The target is a polyketide cyclase from Lysinibacillus.

Target sequence: MSGKLPDIVKTITLNAPIEKVWDTVATAEKIASWFMPNDFQPIEGHEFTIQSPFGPSPCKVERVDAPHFLRFAWDEDGWFVTFELKEVGEQTEFTLTHGGWKEASHIIPKANAATEAIRTKMDGGWTMIIHHKLKEIAEA

Starting minibinder sequence: SEERRERRRLRRRLSRVFRRRRAEVLEGGDWEMPWAFFSDPELLRRFVRRTGGNIEEYSDEEVLRVLREVWREYRGR

All structures and outcomes here are computed predictions, and none has been tested by experiment.

## Mutant 1: Leu26Pro/Trp31Leu

With Leu26Pro/Trp31Leu engineered in, the binder is predicted to be a looser partner than the starting design, which remains the template (the best design so far). Leu31 keeps the tryptophan's contact with target Lys121 and adds Phe54 and Met122, but Pro26 gives up the leucine's packing on target Phe54 and Ala111. Binder Arg22 and Val25 also lose contacts, suggesting that proline distorts this end of the first helix.

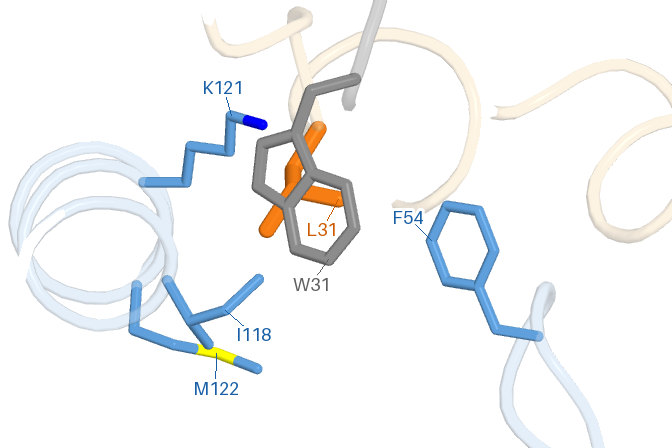
Trp31Leu, with the old side chain in gray, the new one in orange, and target Phe54, Ile118, Lys121 and Met122 in blue. Only one of the repeated predictions is pictured each time, with dashes for its possible hydrogen bonds; the text counts only contacts that most of the models share.

## Mutant 2: Arg22Ala/Trp31Phe

For Arg22Ala/Trp31Phe, the finding is that predicted binding deteriorates. Ala22 still meets target Phe54 but lacks the arginine's contact with Ala111 and its hydrogen bond to the Lys110 backbone. Phe31, in the second helix, keeps target Lys121 and adds Met122. The losses may outweigh that gain, although the swaps are not tested separately.

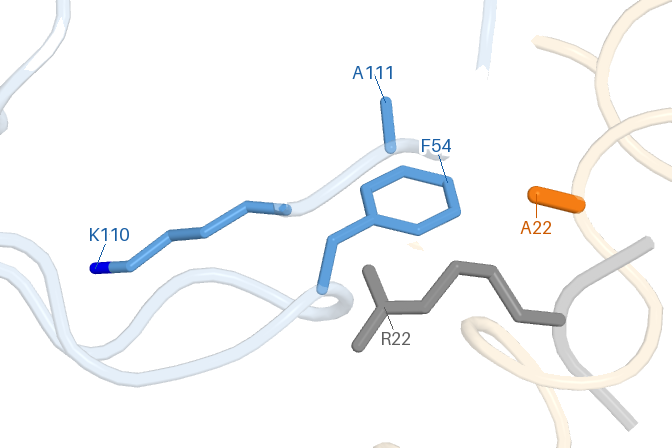
Arg22Ala beside target Phe54, Lys110 and Ala111.

## Mutant 3: Pro34Phe

Once Pro34Phe is made, the modelled interaction is undermined. Binder Pro34, in the second helix, rests against Pro53 and Phe54 of a target loop, whereas phenylalanine touches only Pro53. Despite some gains elsewhere, binder Arg22, Val25 and Trp35 all lose contacts with that loop, so the larger ring probably crowds it.

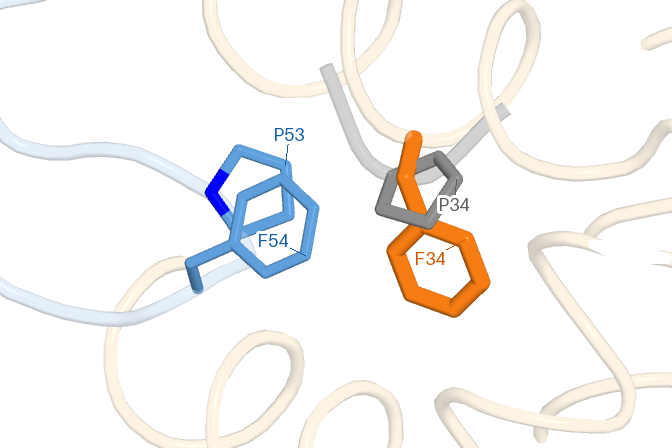
Pro34Phe beside target Pro53 and Phe54.

## Mutant 4: Ser39Tyr/Asp40Glu

In the Ser39Tyr/Asp40Glu mutant, binding is expected to fall far below that of the template. Before the swaps, binder Ser39 grazes target Ala32, Ser33, Phe35 and Met36, and binder Asp40 has no lasting partner. The mutant cannot be placed reliably on the target, so contacts cannot explain the drop.

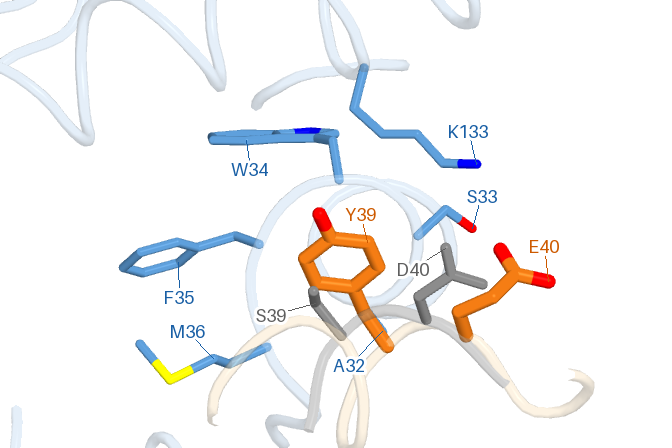
Ser39Tyr/Asp40Glu with target Ala32 through Met36 and Lys133.

## Mutant 5: Phe18Tyr/Arg22Pro

With Phe18Tyr/Arg22Pro, affinity is predicted to decrease sharply. In the template, binder Phe18 lies against target Pro53 and Phe54, while binder Arg22 spans target Phe54, Lys110 and Ala111. No dependable bound arrangement emerges for the mutant. Proline may break the first helix, but a cost from the tyrosine hydroxyl cannot be excluded.

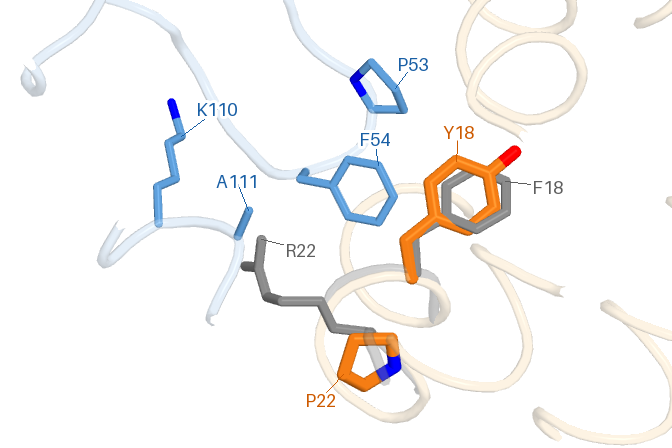
Phe18Tyr/Arg22Pro laid onto the template's pose, with target Pro53, Phe54, Lys110 and Ala111.

## Mutant 6: Trp31Phe/Pro34Ala

The Trp31Phe/Pro34Ala change seems to help predicted binding, and this mutant becomes the template. Where Trp31 meets only target Lys121, Phe31 also reaches the hydrophobic side chains of Phe54 and Met122. Ala34 retains target Pro53 but releases Phe54. Binder Leu26 gains target Ile118, and binder Trp35 trades target Pro53 for Phe35 and Gly125. The smaller residues may let the second helix settle more favorably, though neither can be credited alone.

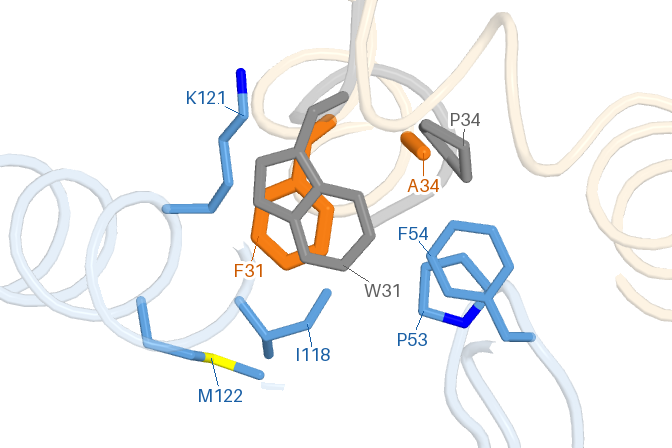
Trp31Phe/Pro34Ala among target Pro53, Phe54, Ile118, Lys121 and Met122.

## Mutant 7: Arg11Trp/Arg22Phe

If Arg11Trp/Arg22Phe is built into the binder, the target is predicted to find it a looser partner. Trp11 touches target Pro37, as the arginine does. Phe22 lies against target Phe54, Ala111 and Ile118, but its ring cannot hydrogen-bond to the Lys110 backbone. Binder Leu26, Trp35 and Ser39 also shed contacts, and the added nonpolar packing apparently fails to compensate.

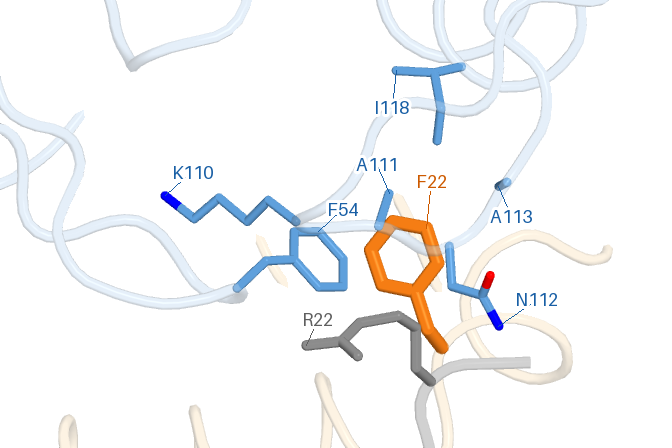
Arg22Phe with target Phe54, Lys110, Ala111 and Ile118.

## Mutant 8: Ser39Tyr

Once Ser39Tyr is made, the computed interaction is strengthened, and the swap joins the template. Serine at this second-helix position touches only target Phe35, while tyrosine reaches target Trp34, Phe35, Ile129 and Lys133. Binder Trp35 also gains a hydrogen bond to the backbone of target Phe35. The ring appears to cover a largely hydrophobic patch that serine is too short to span. The drop in mutant 4 therefore presumably depends on the accompanying swap or the earlier template.

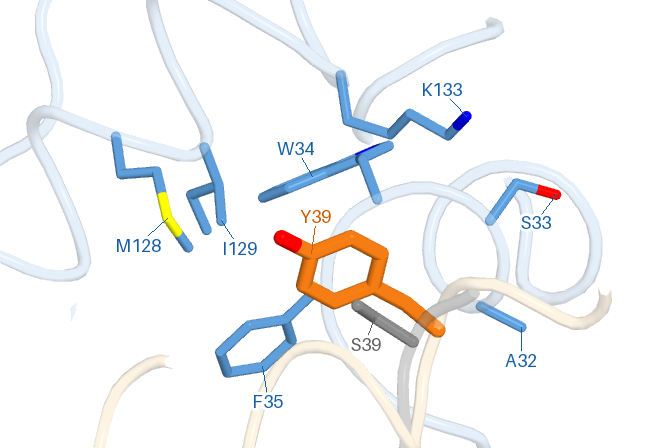
Ser39Tyr with target Trp34, Phe35, Ile129 and Lys133.

## Mutant 9: Glu32Trp/Asp40Ala

For the Glu32Trp/Asp40Ala mutant, binding is expected to decrease greatly relative to the template. Beforehand, binder Glu32 leans on target Met128 and binder Asp40 skims target Lys133. The mutant's position on the target is too uncertain to assign contacts. Added bulk and the removal of negative charge near target lysines are both possible causes.

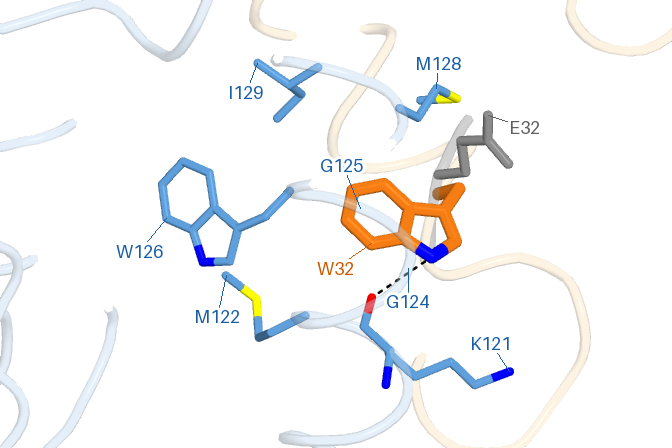
Glu32Trp with target Lys121, Gly124, Gly125 and Met128.

## Mutant 10: Tyr39Ala

In the event of Tyr39Ala, affinity is predicted to decrease. Alanine keeps target Phe35 but loses Trp34, Ile129 and Lys133. The hydrogen bond from binder Trp35 disappears, as does the contact of binder Glu32 with target Met128. This supports the inference that the patch favors a large side chain, and Tyr39 stays.

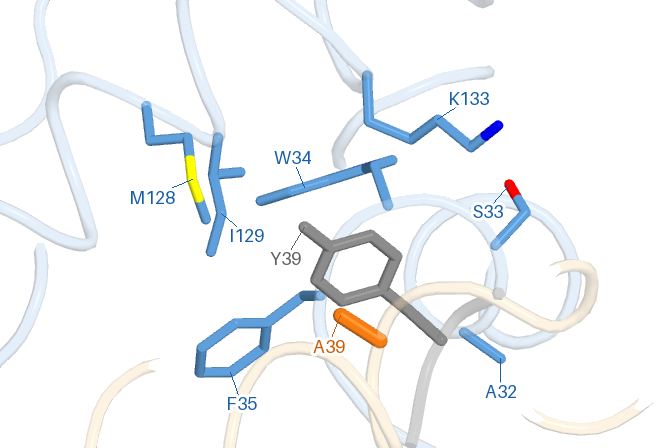
Tyr39Ala with target Trp34, Phe35, Met128, Ile129 and Lys133.

## Mutant 11: Arg75Glu/Gly76Arg

With Arg75Glu/Gly76Arg, predicted affinity stays about where it is, and the template is retained. Both positions lie near the binder's C-terminus, and neither engages the target steadily before or after the swaps, which probably explains why their charges matter little.

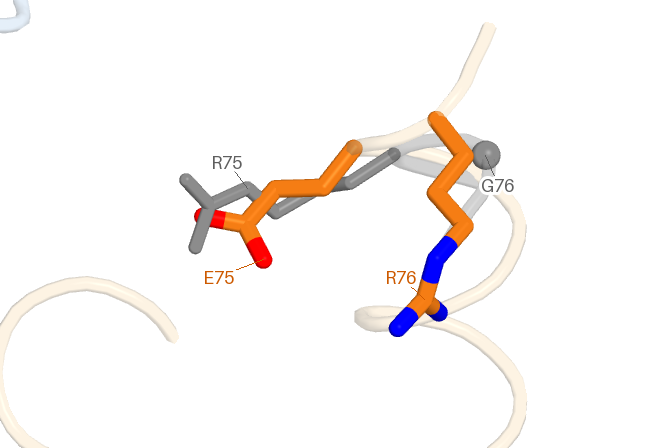
Arg75Glu/Gly76Arg, with no target residue close enough to draw.

## Mutant 12: Arg22Ala

The Arg22Ala change seems to hurt predicted binding severely. Arginine packs against target Phe54 and Ala111 and hydrogen-bonds to the Lys110 backbone, whereas alanine only brushes Phe54 and Ala111. Binder Leu26 also loses target Phe54. In this template, arginine's long stem and polar tip appear to hold the first helix against both target loops.

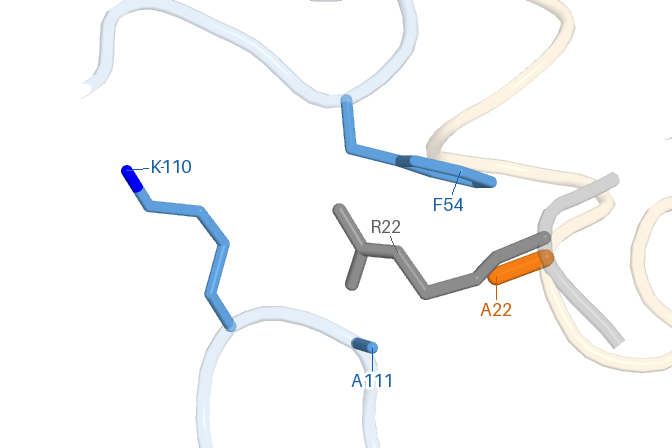
Arg22Ala with target Phe54, Lys110 and Ala111.

## Mutant 13: Asp40Glu/Leu67Ala

With Asp40Glu/Leu67Ala engineered in, the binder is predicted to be a tighter partner, and both swaps enter the template. Asp40, in the loop after the second helix, scarcely reaches target Lys133. Glutamate, one methylene longer, forms a salt bridge with it, and binder Arg19 gains target Gly55. Position 67, in the fourth helix, has no steady target contact with either side chain, so the salt bridge is the likelier cause, though it is not isolated.

The template now carries both swaps of mutant 4, so their effect evidently depends on the rest of the binder.

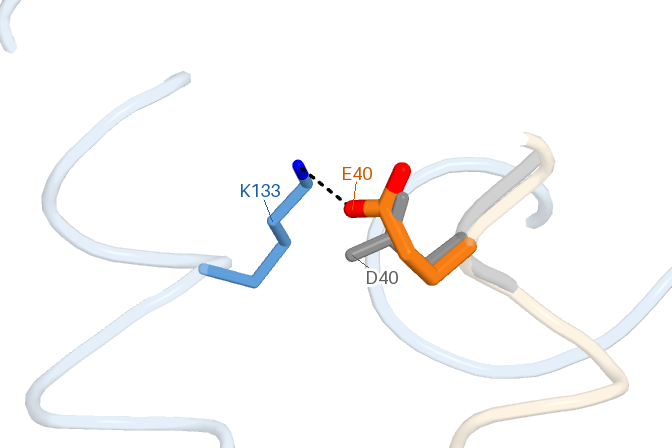
Asp40Glu beside target Lys133.

## Mutant 14: Arg22Ala

For Arg22Ala on the updated template, the result is that modelled binding deteriorates steeply. Alanine again forfeits the hydrogen bond to target Lys110 and makes only glancing contact with Phe54 and Ala111. Binder Arg11 also parts from target Pro37, suggesting an effect that extends along the first helix.

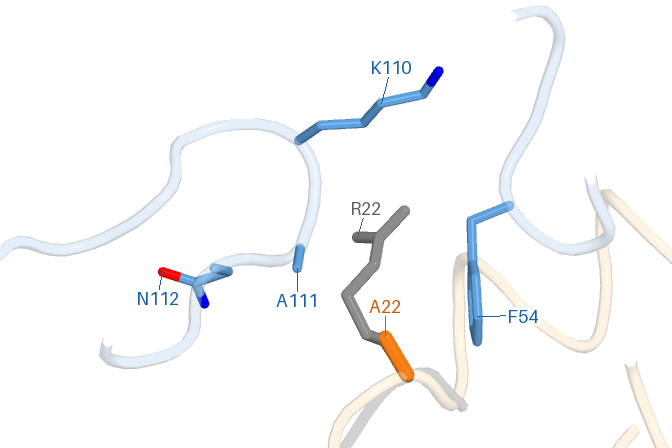
Arg22Ala with target Phe54, Lys110, Ala111 and Asn112.

## Mutant 15: Arg8Leu

Once Arg8Leu is made, the predicted interaction is essentially preserved, and the swap is not adopted. Neither arginine nor leucine at this early position in the first helix contacts the target persistently, so the new hydrophobic surface seems to go unused.

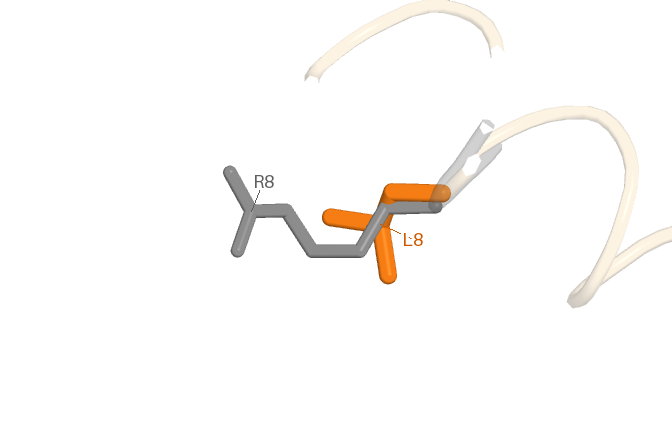
Arg8Leu, with no target residue near enough to show.

## Mutant 16: Ala23Glu

In the Ala23Glu mutant, binding is expected to stay level with the template, which is kept. Although it adjoins binder Arg22, position 23 makes no stable target contact as either residue. It probably faces solvent, where a charge is easily accommodated.

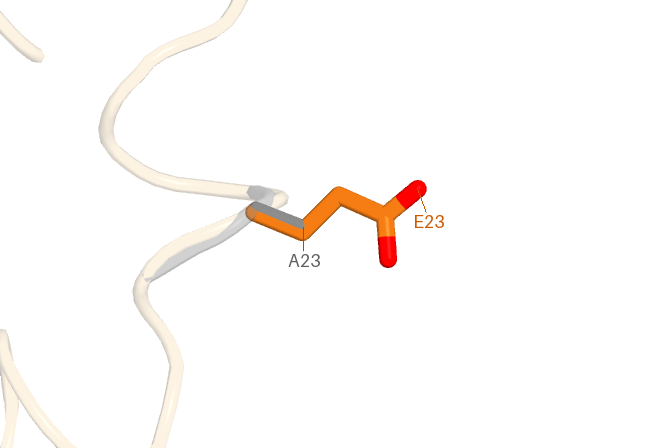
Ala23Glu, with no target residue within drawing range.

## Mutant 17: Arg8Leu/Arg22Ala

In the event of Arg8Leu/Arg22Ala, affinity is predicted to stay roughly put, and the template stands. The hydrogen bond to target Lys110 is lost, but here Ala22 remains packed against target Phe54 and Ala111, while Leu8 grazes target Gln51. Binder Ser15 exchanges its hydrogen bonds to the backbone of target Pro53 and Gly55 for packing on Pro53. A small shift of the helix may compensate for the missing arginine, but the contacts do not fully explain the contrast with Arg22Ala alone.

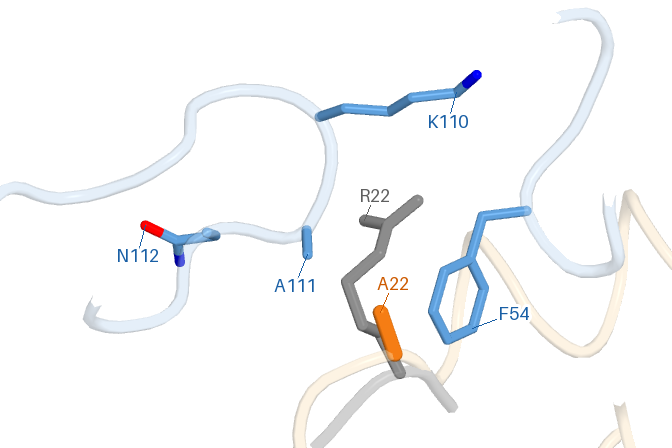
Arg22Ala in the double mutant, with target Phe54, Lys110, Ala111 and Asn112.

## Mutant 18: Gly53Glu

The Gly53Glu change seems to hurt computed binding and is not kept. This binder loop position has no regular target contact in either form, and the only contact lost is between binder Arg11 and target Pro37. Glycine may permit a loop shape that glutamate disfavors, an indirect effect that the contacts cannot establish.

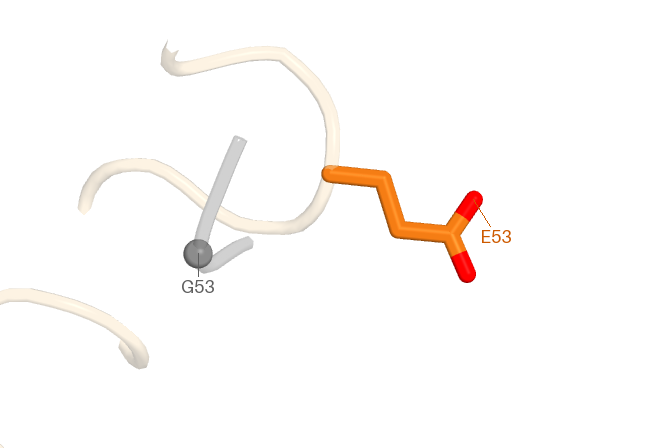
Gly53Glu, with the template laid onto the mutant's pose and no target residue close enough to draw.

## Mutant 19: Arg75Glu

If Arg75Glu is introduced, the target is predicted to find the binder a largely unchanged partner, and the template is retained. Neither residue at this fourth-helix position holds a target contact. Binder Arg11 loses target Pro37 here too, so that loss alone is unlikely to explain mutant 18.

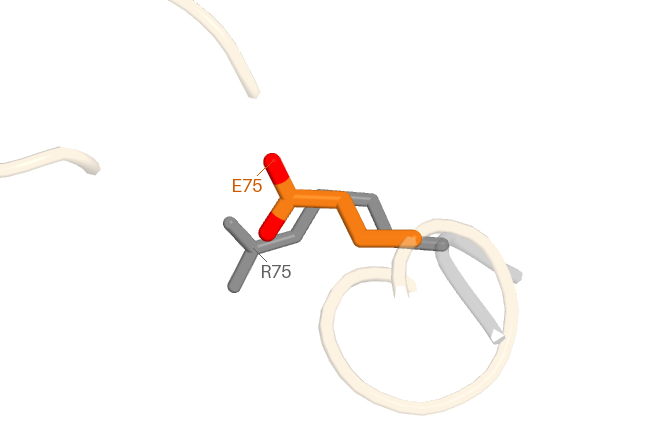
Arg75Glu, with no target residue near enough to appear.

## The final design

The best design overall is mutant 13, which carries Trp31Phe/Pro34Ala/Ser39Tyr/Asp40Glu/Leu67Ala. It is predicted to bind far better than the starting design, and its interface is modelled with confidence.

Final sequence: SEERRERRRLRRRLSRVFRRRRAEVLEGGDFEMAWAFFYEPELLRRFVRRTGGNIEEYSDEEVLRVAREVWREYRGR

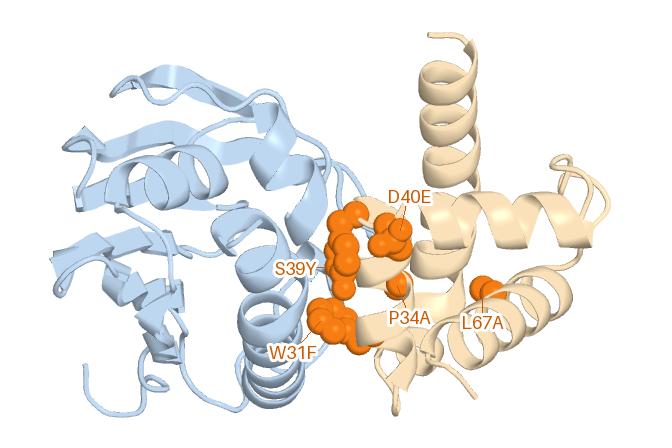
The final complex, with the target in pale blue, the binder in pale orange, and side chains that differ from the start as orange spheres.

## What the target wants from a binder

The predictions favor a binder that encloses target Pro53 and Phe54 with nonpolar surface, supplied here by binder Phe18, Val25, Leu26, Phe31, Ala34 and Phe38 and the stems of Arg19 and Arg22. Hydrogen bonds to the target's backbone, including those from binder Ser15, Arg22 and Trp35, supplement this packing. Arginine is the preferred residue at position 22, where replacement is tolerated only as alanine alongside Arg8Leu.

On the binder's second helix, the favored combination is phenylalanine at 31, reaching target Phe54, Lys121 and Met122, with a small alanine at 34. Binder Trp35 contributes broad packing that includes target Met36, Trp126 and Ile129. With these in place, tyrosine at 39 suits the patch formed by target Trp34, Phe35, Ile129 and Lys133, and glutamate at 40, adopted together with Leu67Ala, is long enough to pair with that lysine. The same swaps at 39 and 40 fare very poorly in the starting design, so they should not be assumed to transfer.

The predictions disfavor a bulky ring at binder position 34, a short side chain at 39 and glutamate in place of binder Gly53. Prolines at 22 or 26, Arg11Trp/Arg22Phe and Glu32Trp/Asp40Ala are also best avoided, although that evidence comes from paired swaps. The swaps tried at 8, 23, 75 and 76, which lack steady target contacts, do little by themselves to predicted binding.